Biochemist: The target is an archaeal helix-turn-helix type 11 domain-containing protein.

Target sequence: MLISIKMNVETKLKIFGMINENDLIGLSIRSIMRKSGLPKSTIQDYVRGLENVGKIKRIIRRGKRYYVGSAHYIK

Starting binder: MSFEEIAEELARENGRRPNMKEAAEKVEELLRKRGASEDLIRGVRSQKSMPNIDLDKFKAFLDFIAELAAQ

Co-folded model of the target and the binder:
């Protein structure tokens, strides 16, 4: 595959929308893979970008990582 | 373009608070008038089939679209 995958706006919004729609529960990387049909590495790149710009937050539940929209994050 | 501007305009036009479909259609229209990228417009269009979503989720979505459109 490519050394670097150009992030496009359409896919970025799609992944953000999936995460944002799931309220306080959020989504794991595996759930995002299943919903989007995209490879794990691609989703990790988009998620990292969304986290870096403050649109999603990582939370840990019972040792598993989930991502929630920042508007739904409880500190 | 802001969520408040879109919501106020739609409320004025319809006499009631807009639903997700109405708001998404308005956003798509405004983006097209401004010559926004097709990637952004497709992203907005894909949200029109979403079930009824609360205002906080919709506001977060519109704020993100506005940031992307400003790039």
């Amino acid at each position: 595959m490519l050394i670097s995958i150009k992030m496009n706006v359409e896919t970025k919004l799609k992944i953000f929308g999936m995460i944002n729609e799931n309220d306080l529960i959020g989504l794991s990387i595996r759930s995002i893979m299943r919903k989007s049909g995209l490879p794990k590495s691609t989703i990790q790149d988009y998620v990292r970008g969304l986290e870096n710009v403050g649109k999603i937050k990582r939370i840990i539940r019972r040792g598993k990582r989930y991502y929630v929209g920042s508007a739904h994050y409880i500190k | 373009m802001s969520f408040e501007e879109i919501a106020e305009e739609l409320a004025r036009e319809n006499g009631r608070r807009p639903n997700m479909k109405e708001a998404a259609e308005k956003v798509e229209e405004l983006l097209r008038k401004r010559g926004a990228s097709e990637d952004l417009i497709r992203g907005v269009r894909s949200q029109k089939s979403m079930p009824n979503i609360d205002l906080d989720k919709f506001k977060a979505f519109l704020d993100f679209i506005a940031e992307l459109a400003a790039q």

Structural biologist: Every structure here is predicted, and every verdict on binding is computed from those structures rather than measured.

Biochemist: What happens when the binder takes D39→E and D56→N?

Structural biologist: The predicted effect is positive, and both enter the working design. In helix 3, D39 sat near the like charge of the target's E10. The longer E39 instead rests against target N8 and V9 and hydrogen-bonds to V9's backbone. N56, in helix 4, just brushes target H72, and binder R42 loses its packing against E10. Eased repulsion may contribute, but neither replacement can be credited alone.

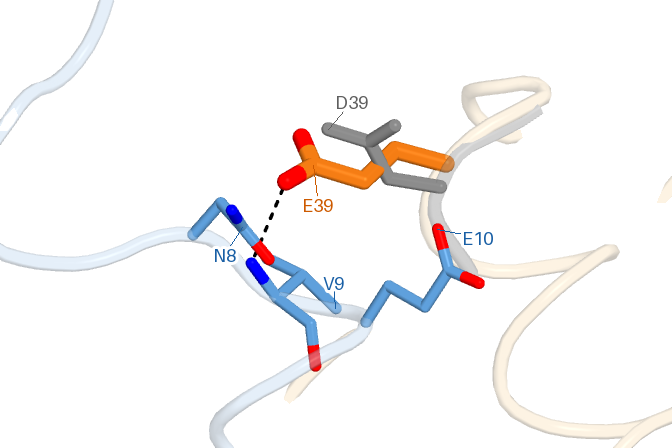
D39→E beside target N8, V9 and E10, with the old side chain gray, the new one orange and the target blue. These views use one predicted model apiece and draw its polar contacts as dashes; a bond that most other predictions lack is treated as absent in the text.

Biochemist: And F64→Q, in the binder's helix 4?

Structural biologist: It is expected to hurt badly, leaving no reliable binding pose, so F64 stays. Its ring lies against the target's K12, L13, F16, L50 and K55, a surface of hydrophobic side chains and lysine stems. Smaller, polar glutamine presumably cannot cover that patch.

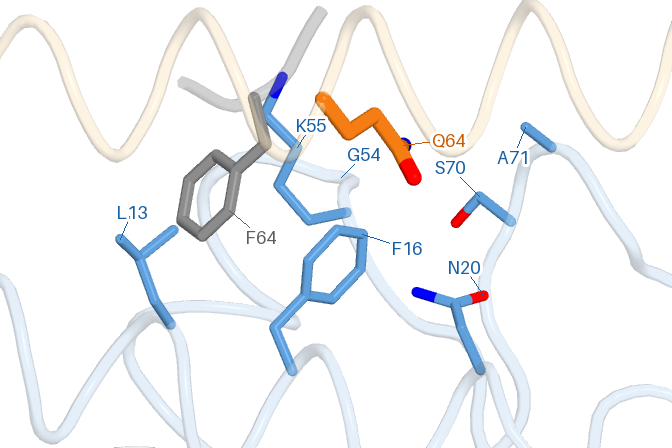
F64→Q with target residues including L13, F16 and K55.

Biochemist: What about R42→E together with L68→D?

Structural biologist: The predicted effect is strongly negative, and the pair is dropped. No trustworthy pose emerges. Binder R42 formed a salt bridge with target E10, while L68 in helix 4 leaned on target L13. The replacements would set acid against acid and put a charge beside a hydrophobic side chain. Either could be responsible.

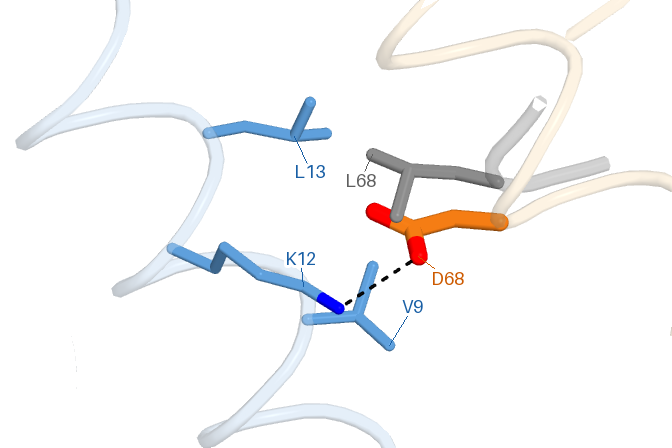
L68→D near target V9, K12 and L13.

Biochemist: How does V44→A in helix 3 fare?

Structural biologist: It is expected to help and joins the working design. Valine and alanine both only graze target L13, but binder R42 now packs against target E10 again, and the loop residue M50 settles onto target G17 and E21. Perhaps the smaller, helix-friendly alanine lets the neighboring structure sit more snugly.

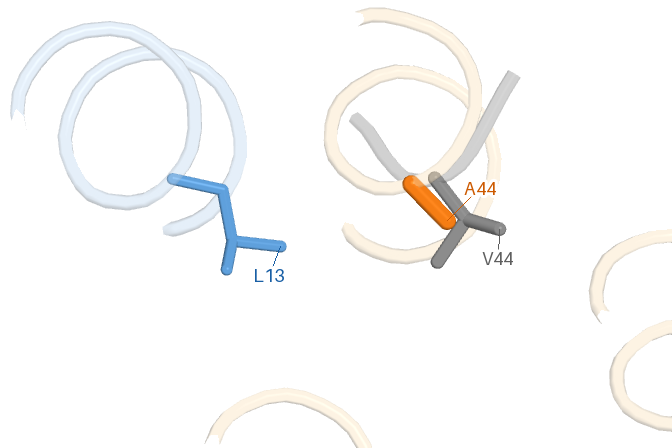
V44→A beside target L13.

Biochemist: The next step combines P18→I and F61→L.

Structural biologist: Their predicted effect is positive, so both are kept. Binder position 18, in a loop, has no lasting target contact either way. In helix 4, F61 covered target L13, F16 and G17, whereas L61 keeps only F16. Binder P51 gains contact with target E21, and L68 loses its packing on L13. These contacts do not obviously explain the gain.

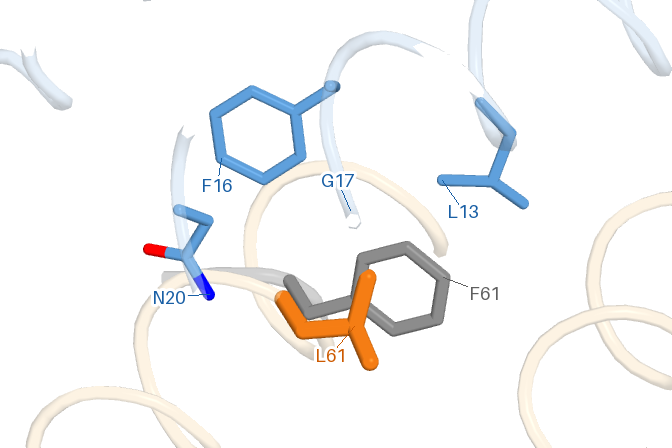
F61→L among target L13, F16, G17 and N20.

Biochemist: What do M50→L and D63→I do?

Structural biologist: The predicted effect is neutral, and the working design is unchanged. Leucine lies against target G17 and E21 just as methionine did, suggesting that either nonpolar chain serves. Position 63, in helix 4, scarcely reaches target K55 as aspartate or isoleucine.

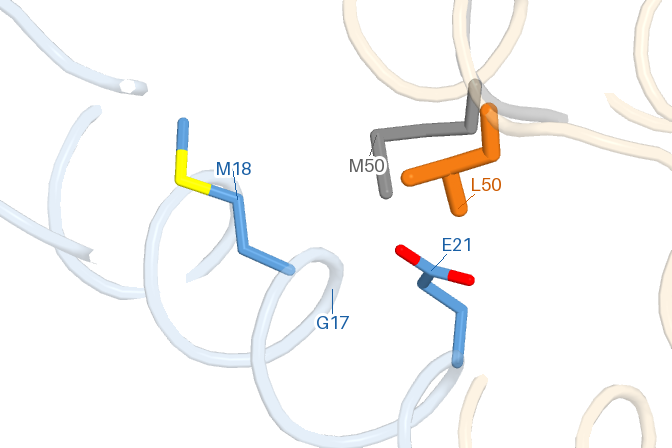
M50→L next to target G17, M18 and E21.

Biochemist: And I65→G, in helix 4?

Structural biologist: That is expected to hurt considerably, so I65 remains. Isoleucine packed against target L13, and glycine has no side chain to do so. Binder L68 picks up contact with L13, apparently without compensating. Glycine may also loosen the helix that carries F64.

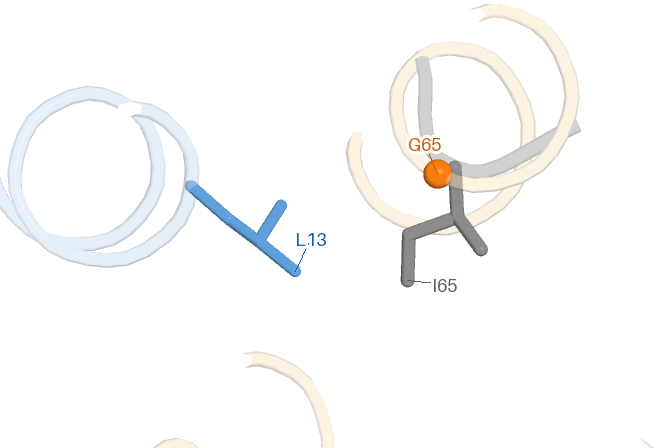
I65→G opposite target L13.

Biochemist: What follows from N14→E with M20→G?

Structural biologist: A large negative effect is predicted, and neither is retained. These positions, in binder helices 1 and 2, have no steady contact with the target before or after. Yet binder M50 loses target G17, and P51 loses target E21. The cause is probably indirect, perhaps glycine weakening the fold, though the new charge could also matter.

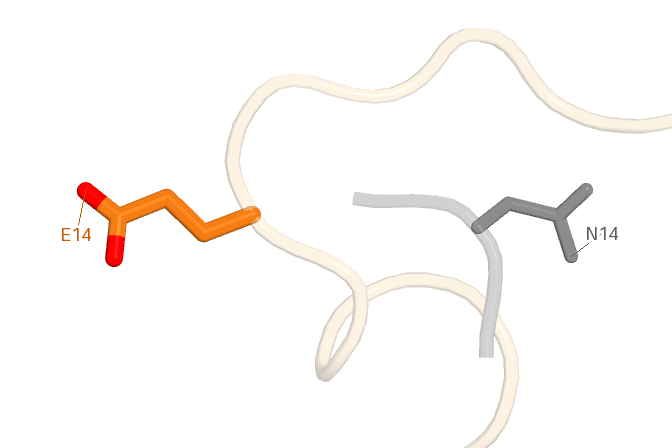
N14→E, with the old binder laid onto the new pose and no target residue close enough to draw.

Biochemist: How about P51→L and K57→E?

Structural biologist: Together they are expected to hurt a great deal and are set aside. K57, in helix 4, formed a salt bridge with target D23. E57 keeps the backbone hydrogen bond to target N20 and finds others, to H72 and D23's backbone, but it brings a like charge close to D23. In the binder's loop, P51 rested on target E21, which leucine hardly reaches. Both the charge reversal and the lost proline are plausible causes.

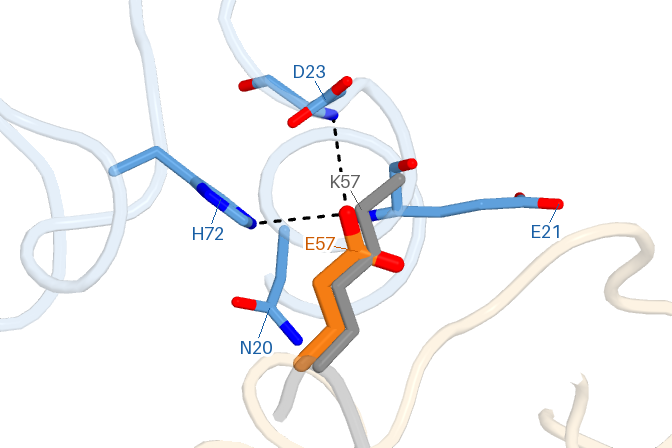
K57→E among target N20, E21, D23 and H72.

Biochemist: Suppose N56→D and L61→F restore two starting residues.

Structural biologist: Little change is predicted, so N56 and L61 stay. Either residue at 61 packs against target F16, and position 56 merely shifts its glancing contact from target H72 to A71. Binder K57 trades contacts with target E21 and D23 for ones with N20 and N22, while L68 regains L13. Position 61 seems to accept either hydrophobic side chain.

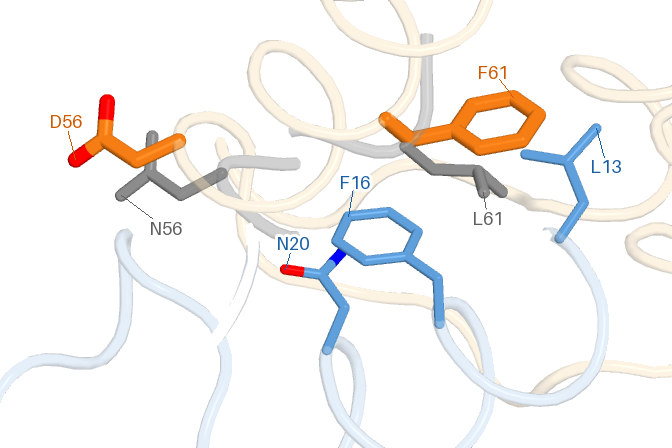
L61→F and N56→D, with target L13, F16 and N20.

Biochemist: What of G43→M paired with M50→L?

Structural biologist: The predicted effect is sharply negative, with no dependable pose, and the pair is discarded. G43, in helix 3, lay just within reach of target E10 and L13, while M50 covered G17 and E21. Since L50 was tolerated in an earlier pairing, suspicion falls on M43, which may need more room than this close approach allows.

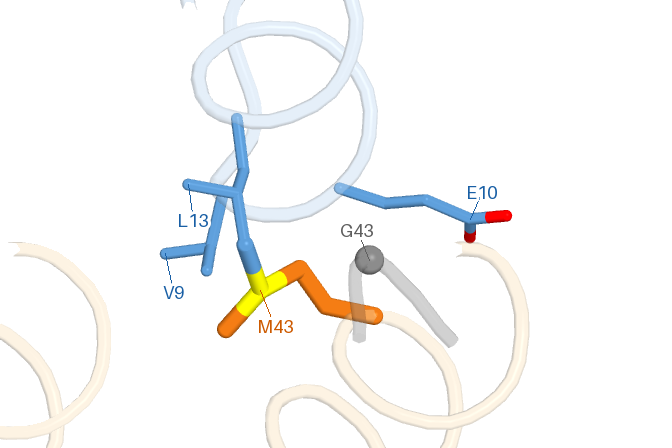
G43→M facing target V9, E10 and L13.

Biochemist: And R42→N by itself?

Structural biologist: It is expected to make little difference, and the working design keeps arginine. Asparagine still packs against target E10 but gives up the salt bridge, and binder K57 loses its packing against target D23. The bridge to E10 therefore looks dispensable, although a neutral residue there is a milder change than an acid.

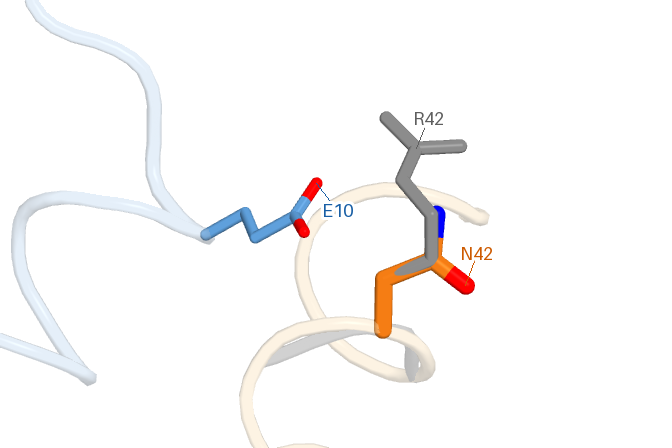
R42→N beside target E10.

Biochemist: Then L40→Y and Q47→I, both in helix 3?

Structural biologist: They are expected to hurt severely and are not carried forward. Tyrosine contacts target V9 as leucine did, but I47 loses glutamine's light touch on target L13, K14 and G17. Binder R42 lets go of E10, and M50 of E21, despite added packing of E39 on V9 and L68 on L13. The bulkier ring or the branched isoleucine may shift the helix.

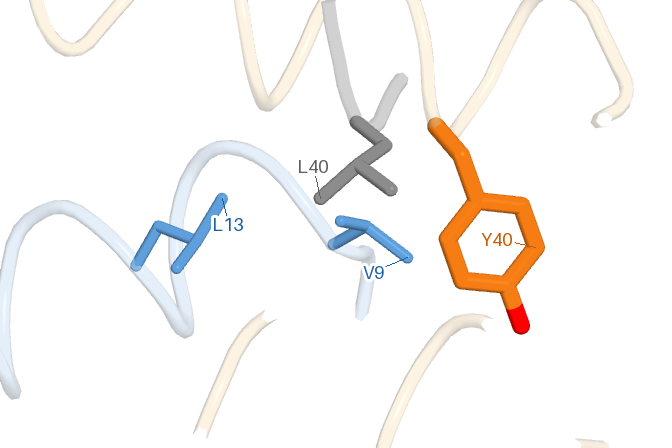
L40→Y near target V9 and L13.

Biochemist: What does N14→Q do in helix 1?

Structural biologist: Its predicted effect is positive, and it becomes part of the working design. Neither amide holds a contact with the target. Farther away, binder K57 exchanges its contacts with target E21 and its packing on D23 for packing on N20 and a hydrogen bond to N22's backbone. A similar shift earlier brought no gain, so the contacts leave this unexplained. Glutamine's greater liking for helices is one possibility.

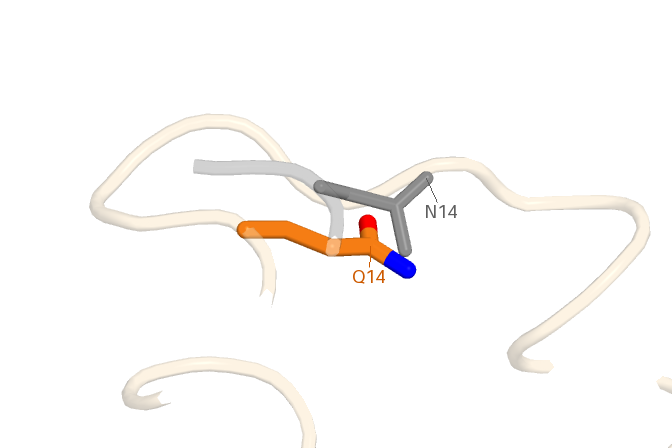
N14→Q, with no target residue close enough to draw.

Biochemist: How do P51→V and I65→F turn out?

Structural biologist: The predicted effect is heavily negative, so both are left out. F65 still meets target L13, but V51 loses proline's contact with target E21, as does nearby binder I53. K57 moves from target N20 toward E21 and H72. Both steps that remove P51 fare badly, hinting that it shapes the loop, but each includes a second replacement, and here the larger ring might crowd L13.

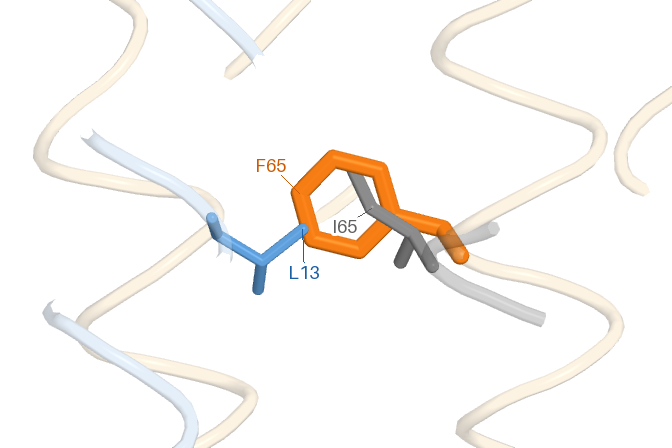
I65→F against target L13.

Biochemist: And R16→E with A60→L?

Structural biologist: These are expected to hurt, and the working design stands. Binder position 16, in a loop, stays clear of the target. In helix 4, A60 skimmed target F16, N20 and A71, while leucine presses against A71 and H72. However, binder Q47 and K57 lose hydrogen bonds to the backbones of target L13 and N22, with K57 turning to E21, and binder D54 nears the like-charged target D23. The added bulk may displace the binder, though the charge reversal cannot be excluded.

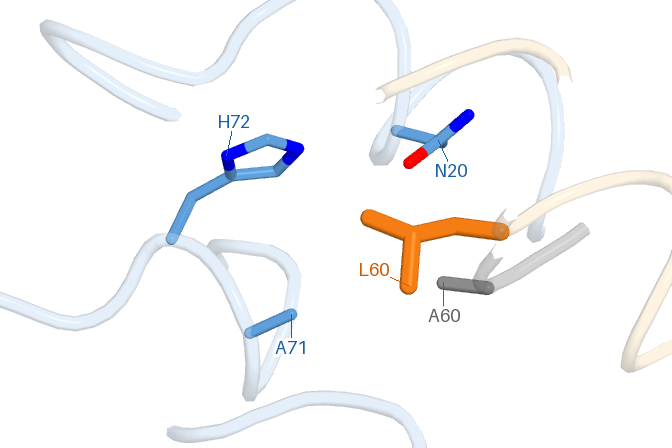
A60→L near target N20, A71 and H72.

Biochemist: What about L68→I?

Structural biologist: The predicted effect is negligible, so leucine stays. L68 only brushed target V9, K12 and L13, whereas isoleucine packs against V9 and L13. Closer contact at this end of helix 4 apparently adds little.

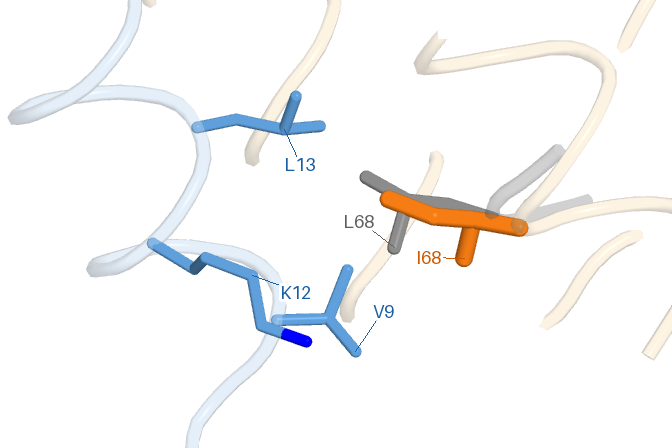
L68→I beside target V9, K12 and L13.

Biochemist: And G43→N combined with F64→R?

Structural biologist: The pair is expected to hurt greatly and is rejected, with no credible pose found. Asparagine adds a side chain where glycine approached target E10 and L13. Arginine replaces the ring with a positive charge on a hydrophobic patch flanked by target K12 and K55. The glutamine result suggests that losing F64 could suffice, so the role of N43 is uncertain.

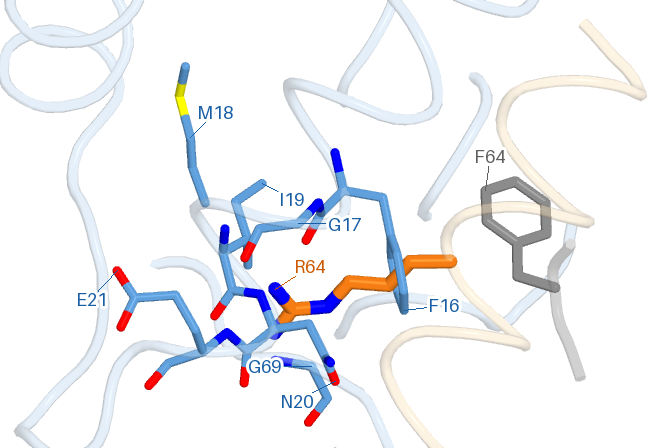
F64→R, with the variant laid onto the earlier design's pose and target residues including F16, G17, N20 and E21.

Biochemist: Which design comes out best overall?

Structural biologist: The working design carrying N14→Q, P18→I, D39→E, V44→A, D56→N and F61→L. Its predicted binding is far better than the starting binder's, and its interface is modelled with confidence.

Final binder: MSFEEIAEELAREQGRRINMKEAAEKVEELLRKRGASEELIRGARSQKSMPNIDLNKFKALLDFIAELAAQ

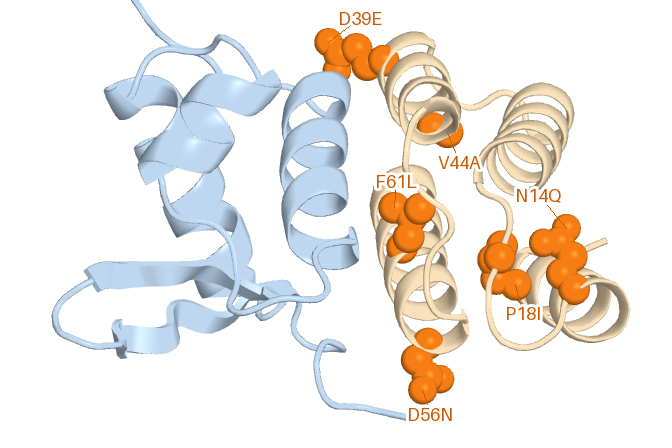
The whole final complex, with the target pale blue, the binder pale orange and side chains that differ from the start as orange spheres.

Biochemist: So what does this target want from a binder?

Structural biologist: The predictions favor a hydrophobic face on binder helix 4: phenylalanine at 64 over the patch around target L13 and F16, isoleucine at 65 against L13, and leucine or phenylalanine at 61 against F16. Single replacements support 64 and 65 most directly. Around that face, binder E67 pairs with target K55, K57 pairs with target D23 and hydrogen-bonds to N20 and N22, and N56 bonds to the backbones of target I74 and K75.

On helix 3, they favor small residues at 43 and 44, leucine at 40 against target V9, and glutamine at 47 bonding to L13's backbone. Position 42 accepts arginine or asparagine. In the binder's loop, methionine or leucine at 50, P51 and I53 cover the surface around target E21.

The predictions argue against polar residues at 64 and glycine at 65. More tentatively, because those replacements came in pairs, they favor keeping P51 and avoiding bulk at 43 or 60 and acids at 42, 57 or 68.